# A nanobody against a peptidoglycan binding-like domain

How does a binder cover exposed greasy side chains when acids and bases lie right beside them? Burying hydrophobic surface usually pays, but burying a charge without a partner is costly. That is the problem posed by this site on a peptidoglycan binding-like domain-containing protein from Rhodobacterales, whose sequence here may be one domain of the protein. All structures and binding effects below are predicted by computation, and none is measured in a laboratory.

Target: MTRLIAPFAALALLATAGCEETISDPPYLAVWSEPEIVRAEDPRAPPNARPGSCWGRDVTPAVLETVTEQIMVQPPEVLADGTVTSPGIFRTEQQQRIVKERRETWFETPCPHIWTEEFTASVQRALKVRGLFFGPVTGIHDARTRAAIRRYQKAGGLDSVILSLESARRLGLVAVEREE

Starting nanobody: QVQLVESGGGSVQAGGSLRLSCVASGDIFSITVMGWFRQAPGKEREGVAALRLYSGKAYYADSVKGRFTVSLDNAKNTVYLQMNSLKPEDTALYYCAARVESYGYSDSYRRTKYWGQGTQVTVSA

Numbering is sequential along each chain, with no antibody scheme applied. The nanobody's framework and all three binding loops, CDR1 to CDR3, gather around the target's Trp32, with CDR2 and CDR3 reaching farther along the surface. Every edit is in the binder, and each variant is built on and compared with the current lead, initially the starting design.

## The CDR3 side

What happens with p.Gly104Ser + p.Lys113Asp? The binder's Gly104 has no stable partner, while its Lys113 lies against the target's Trp32.

Result: The variant comes out far behind in the prediction, with no reliable binding geometry. Lysine's long hydrocarbon stem can cover an indole ring, which short, charged aspartate does poorly. Losing glycine's flexibility could also contribute.

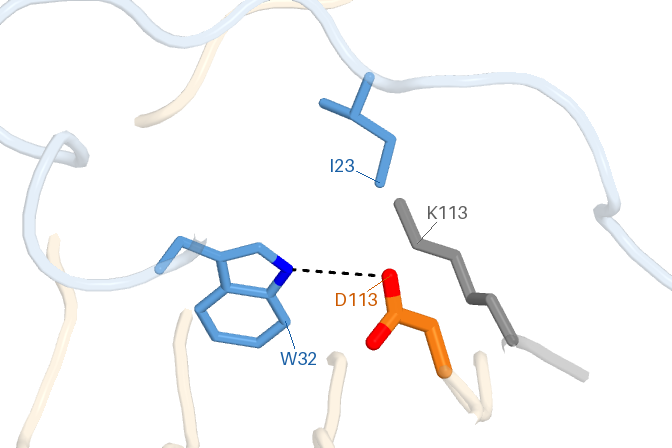
The p.Lys113Asp edit near target Ile23 and Trp32, with the old side chain gray, the new one orange and target residues blue. In every panel, a dashed line is a polar contact in that particular model; some don't hold up in repeat predictions, and the text doesn't count them.

How does p.Tyr109Ser fare? The binder's tyrosine rests against the target's Arg39 and Asp42.

Result: Predicted binding is about the same, and the edit is not kept. Ser109 makes no lasting contact, and target Tyr28 trades binder Tyr59 and Ala61 for Trp36, Phe37 and Ala50. Either the ring contributes little or the rearrangement compensates.

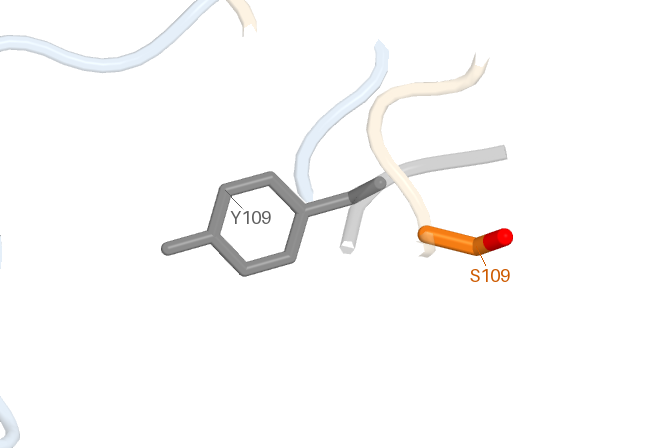
The p.Tyr109Ser edit, with the old binder laid onto the new pose and no target residue near enough to draw.

What about p.Tyr103Trp + p.Arg111Gln? Binder Tyr103 touches target Arg39 and Pro112. Binder Arg111 hydrogen-bonds to the backbone of target Ser33 and sits near target Arg44.

Result: The pair is predicted to improve binding and becomes the current lead. The binder settles differently, with Trp103 against Arg39 and Gln111 keeping the Ser33 bond. Glutamine plausibly helps by removing a positive charge near Arg44, though the edits cannot be credited separately.

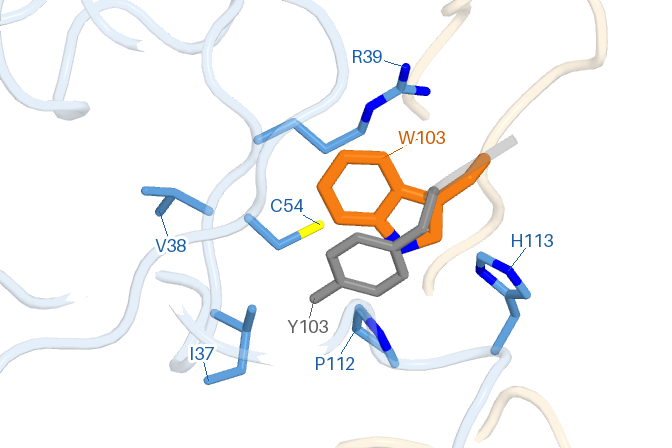
The p.Tyr103Trp edit among target Ile37, Val38, Arg39 and Pro112.

## CDR2 and its neighbors

Does p.Arg52Tyr help or hurt? The binder's arginine lies along target Val31 and Glu36 and hydrogen-bonds to the backbone at Val31 and Glu34.

Result: This edit is computed to be favorable and joins the current lead. Tyr52 keeps the packing and the Glu34 bond. As the binder repositions, its Val33 regains target Val31, its Tyr59 regains Pro27, and its Tyr54 backbone bonds to His141. A rigid, neutral ring probably suits this partly greasy spot better than a flexible cation, especially with target Arg57 nearby.

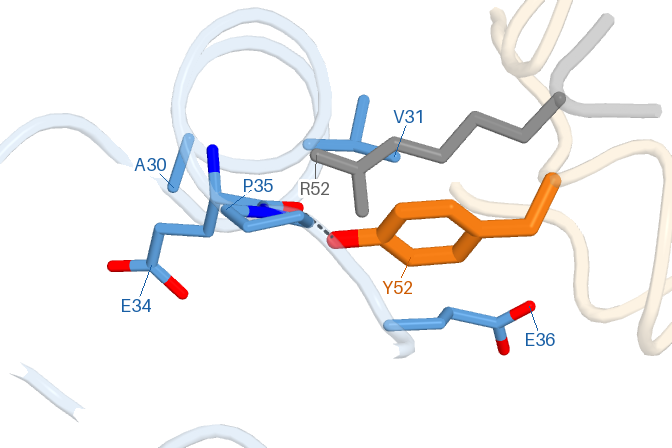
The p.Arg52Tyr edit beside target Val31, Glu34, Pro35 and Glu36.

What does p.Tyr54Ile do? Binder Tyr54 nestles among target Ile37, Trp115, His141 and Ile162, hydrogen-bonding to Trp115 and, through its backbone, to His141.

Result: The prediction is essentially unchanged, so Tyr54 stays. Isoleucine retains only the Ile37 contact and the backbone bond, while binder Trp103 picks up target Val38. The contacts do not readily explain so small an effect, but they suggest that the Trp115 hydrogen bond is dispensable.

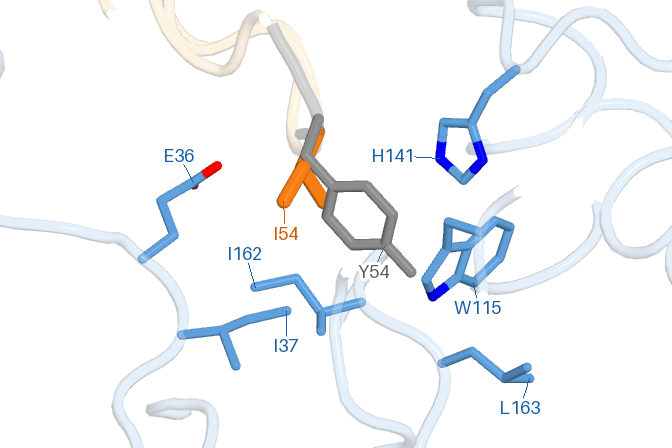
The p.Tyr54Ile edit near target Ile37, Trp115, His141 and Ile162.

How does the interface respond to p.Ser55Asn + p.Tyr59Leu? Binder Ser55 hydrogen-bonds to target Glu36, and its backbone bonds to both Glu36 and Arg146. Binder Tyr59 covers target Pro27, Tyr28 and Val31.

Result: The variant scores far below the current lead, and no convincing complex is modelled. Asparagine may crowd a tight polar site, leucine may cover the hydrophobic patch less well, or both.

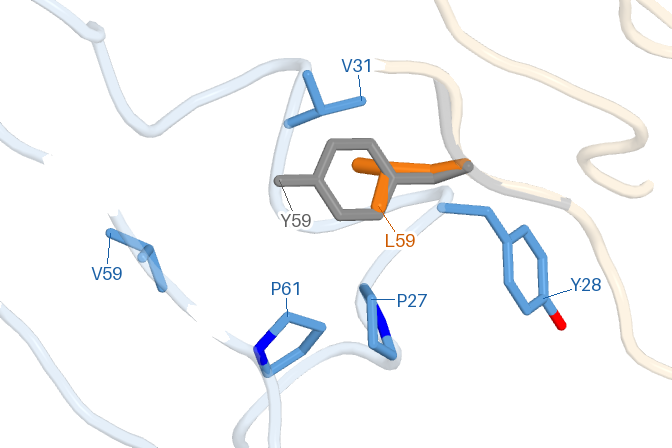
The p.Tyr59Leu edit laid onto the earlier design's pose, near target Pro27, Tyr28 and Val31.

What follows from p.Tyr52Val + p.Ser55Tyr? Binder Tyr52 contacts target Val31, Glu36 and the Glu34 backbone, while Ser55 bonds to target Glu36 and Arg146.

Result: These edits are predicted to impair binding severely, leaving the binder's placement uncertain. Valine lacks tyrosine's reach and hydroxyl, and a ring at 55 may not fit where serine does. Either could be responsible.

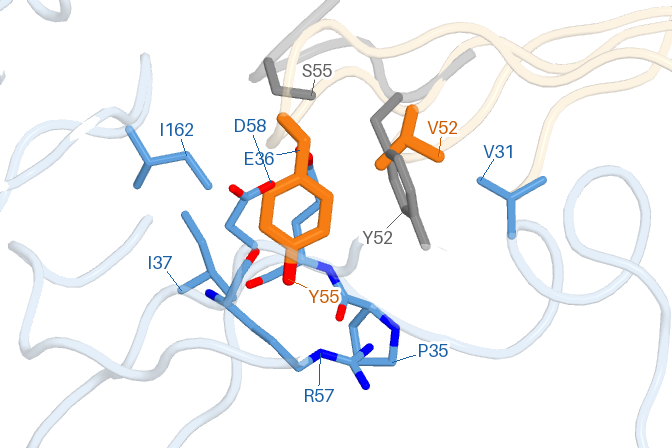
The p.Tyr52Val + p.Ser55Tyr edits laid onto the earlier design's pose, near target Val31, Glu36, Arg57 and Ile162.

Where does p.Tyr54Phe + p.Trp103Tyr land? Binder Tyr54 occupies the pocket beside target Trp115, and binder Trp103 leans on target Arg39.

Result: It comes out ahead in the prediction, and both edits enter the current lead, returning position 103 to its original residue. Phe54 keeps the pocket contacts and the His141 backbone bond, losing the hydrogen bond to Trp115. Tyr103 lies against Arg39 and bonds to its backbone, and binder Tyr52 gains a bond to target Arg57. A largely hydrophobic pocket may prefer a ring without a hydroxyl, but the new bonds could equally explain the gain.

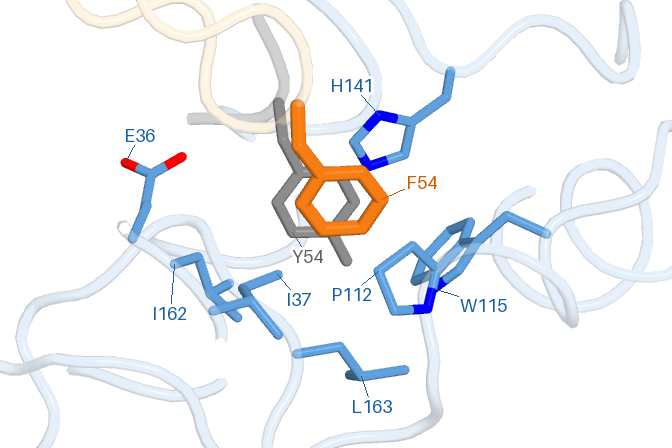
The p.Tyr54Phe edit among target Ile37, Trp115, His141 and Ile162.

## The Pro27 patch and CDR3

What is the effect of p.Tyr59Ile + p.Gly104Asp? Binder Tyr59 spans target Pro27, Tyr28 and Val31, whereas Gly104 has no regular partner.

Result: The combination is computed to be unfavorable and is dropped. Ile59 touches the same residues and Asp104 finds no steady contact, but the bond from binder Tyr52 to target Arg57 disappears. Either edit might subtly disturb how CDR2 sits.

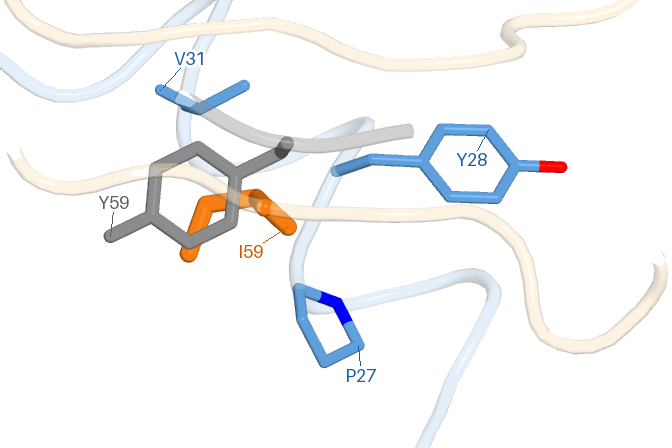
The p.Tyr59Ile edit against target Pro27, Tyr28 and Val31.

And p.Tyr59Ile + p.Ser108Gly? Binder Tyr59 again starts on the target's Pro27 patch, and Ser108 makes no consistent contact.

Result: This variant scores below the current lead. Ile59 holds the patch, Gly108 remains unengaged, and binder Ala50 gains target Val31. However, binder Tyr52 loses Arg57, Phe54 loses Ile162, and Arg99 loses its bond to the Trp32 backbone. The scattered losses suggest a less snug fit.

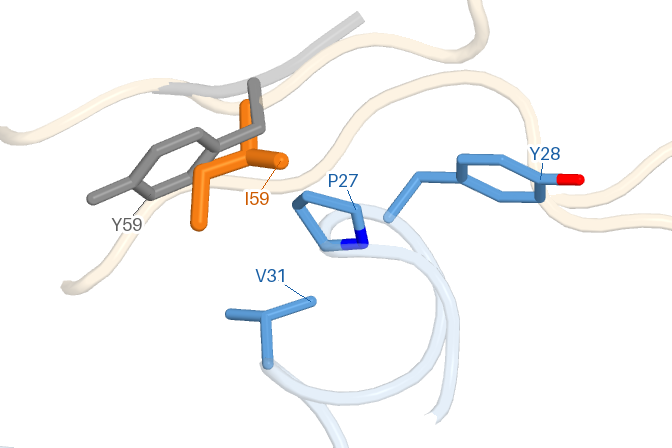
The p.Tyr59Ile edit of this pair, beside target Pro27, Tyr28 and Val31.

What do we expect from p.Tyr59Ile + p.Gln111Ser? Besides the ring on the Pro27 patch, this replaces a binder glutamine that touches target Ser33 and bonds to its backbone.

Result: Predicted binding falls far behind. Ile59 keeps its neighbors, but Ser111 no longer engages the target, probably because it is too short. Binder Tyr52 also loses its bond to Arg57, and binder Arg99 its bond to the Glu34 backbone.

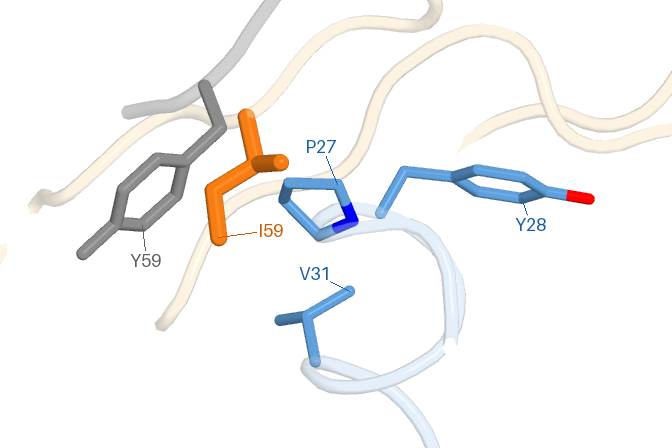
The p.Tyr59Ile edit, with target Pro27, Tyr28 and Val31 drawn around it.

How does p.Tyr59Ile + p.Glu101Asp compare? Binder Tyr59 covers the same patch, while Glu101 only grazes target Pro35 and Ile37.

Result: The pair is computed to be strongly unfavorable. Ile59 now reaches only Val31, and Asp101 just brushes Pro35. Binder Ala61 loses target Tyr28, and the Tyr52 bond to Arg57 goes again. Shortening the acid may alter the shape of CDR3, though its faint contacts do not explain so large a drop.

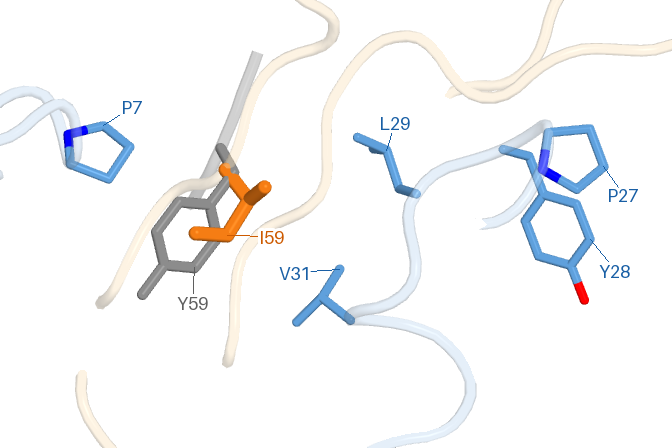
The p.Tyr59Ile edit near target Pro27, Tyr28, Leu29 and Val31.

## Across CDR2 and CDR3

What comes of p.Tyr52Lys + p.Tyr103Gln? Binder Tyr52 packs against target Val31 and Glu36 and bonds to Arg57 and the Glu34 backbone. Binder Tyr103 holds target Arg39.

Result: The variant comes out far behind in the prediction. Lys52 preserves the packing and the Glu34 bond but puts a positive charge near Arg57, and Gln103 has no stable contact. Binder Tyr59 and Ala61 also let go of target Tyr28. Charge repulsion and the lost grip on Arg39 probably both contribute.

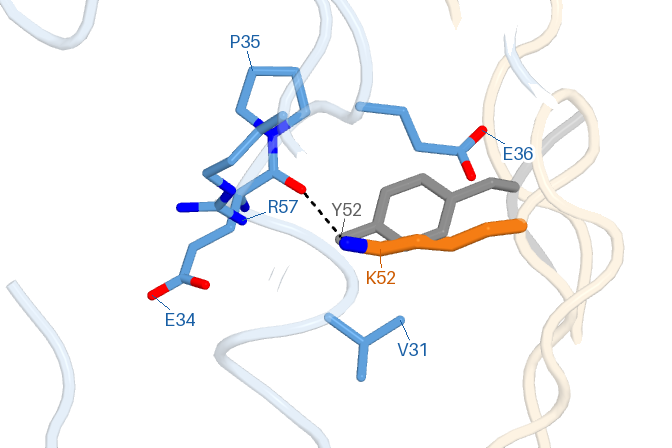
The p.Tyr52Lys edit near target Val31, Glu34, Glu36 and Arg57.

What does p.Tyr59Ile do alone? The only side chain replaced is the binder ring over target Pro27, Tyr28 and Val31.

Result: It is predicted to impair binding, so Tyr59 stays. Isoleucine touches the same residues and binder Ala50 gains Val31, but the Tyr52 bond to target Arg57 is lost. A broad, flat ring probably seats CDR2 better than a branched chain. This edit could account for the setbacks seen with p.Gly104Asp and p.Ser108Gly, while the larger drops with p.Gln111Ser and p.Glu101Asp suggest that those edits add costs of their own.

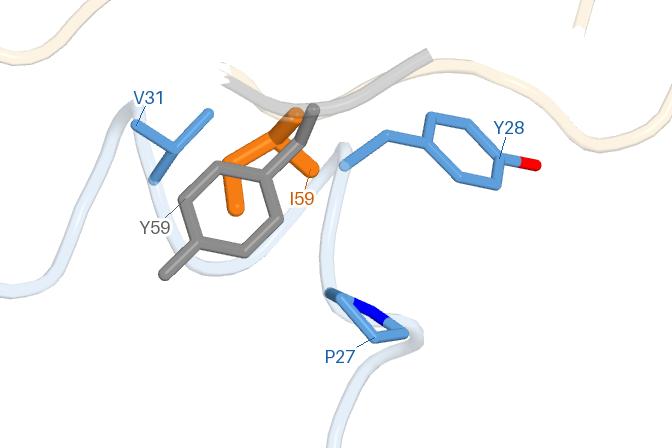
The p.Tyr59Ile edit alone, against target Pro27, Tyr28 and Val31.

What does p.Ser108Gly do alone? This binder serine has no steady partner on the target.

Result: The variant scores about level with the current lead and is not adopted. Glycine likewise makes no lasting contact, which supports attributing the earlier pair's loss to Ile59.

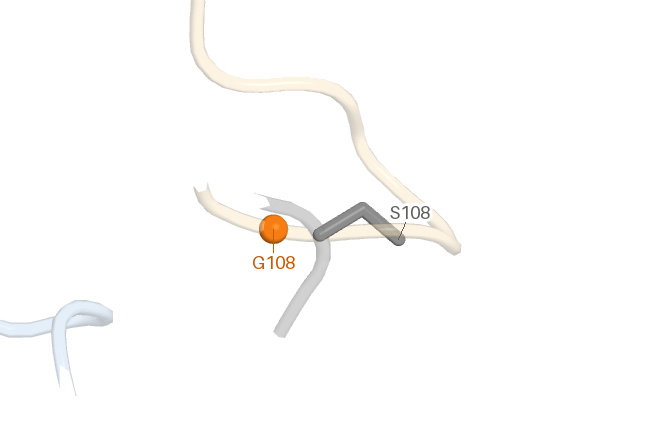
The p.Ser108Gly edit, with no target residue near enough to draw.

How does p.Phe54Tyr + p.Ser55Tyr turn out? Binder Phe54 fills the pocket beside target Trp115, and Ser55 bonds to target Glu36 and Arg146.

Result: The edits are computed to be highly unfavorable, and no dependable complex emerges. Since earlier leads accommodate Tyr54, suspicion falls mainly on the bulk of Tyr55.

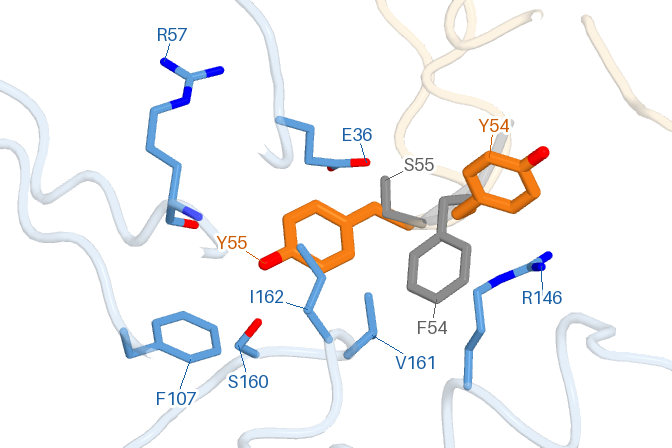
The p.Phe54Tyr + p.Ser55Tyr edits laid onto the earlier design's pose, near target Glu36, Arg57, Arg146 and Ile162.

What happens with p.Phe54Gln + p.Lys57Tyr? Binder Phe54 contacts target Ile37, Trp115, His141 and Ile162, while binder Lys57 only skims target Glu36.

Result: The variant scores far below the current lead, with no well-defined binding position. A polar amide probably suits the hydrophobic pocket poorly, though replacing a lysine near an acid with a bulky ring may also hurt.

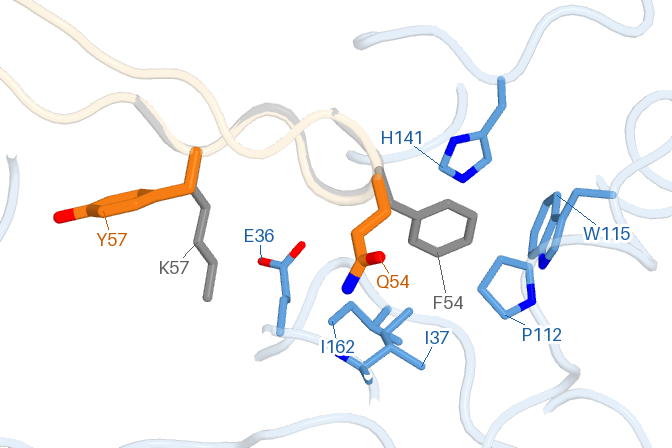
The p.Phe54Gln + p.Lys57Tyr edits laid onto the earlier design's pose, near target Glu36, Ile37, Trp115 and Ile162.

## The whole interface

The best design carries p.Arg52Tyr + p.Tyr54Phe + p.Arg111Gln. It comes out far ahead of the start in the prediction, and its interface is modelled with confidence.

Final nanobody: QVQLVESGGGSVQAGGSLRLSCVASGDIFSITVMGWFRQAPGKEREGVAALYLFSGKAYYADSVKGRFTVSLDNAKNTVYLQMNSLKPEDTALYYCAARVESYGYSDSYRQTKYWGQGTQVTVSA

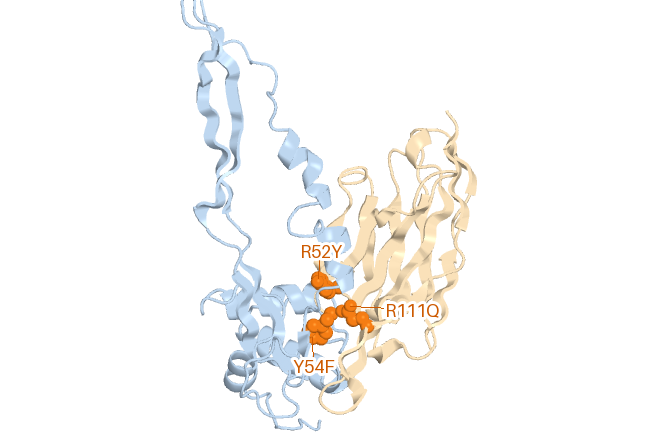
The final complex, with the target pale blue, the binder pale orange and the side chains that differ from the start as orange spheres.

So what does this target want? The predictions favor keeping its Trp32 enclosed by binder Val33, Phe37, Ala50, Ala97, Arg99 and Lys113, although most of these positions go untested. In CDR2 they favor tyrosine at 52 to combine packing with hydrogen bonding, and tyrosine at 59 over the target's Pro27 patch. Position 54 suits a hydrophobic side chain, with phenylalanine in the best design, and position 55 appears to need a small polar one such as serine.

In CDR3 they favor an aromatic ring at 103 against target Arg39, and a neutral side chain at 111 long enough to reach the Ser33 backbone. Positions 108 and 109 look more forgiving.

The predictions disfavor isoleucine at 59 and positive charge at 52. On the weaker evidence of paired edits, they also argue against a cation or a short side chain at 111, more bulk at 55, glutamine at 54 or 103, and aspartate at 101 or 113.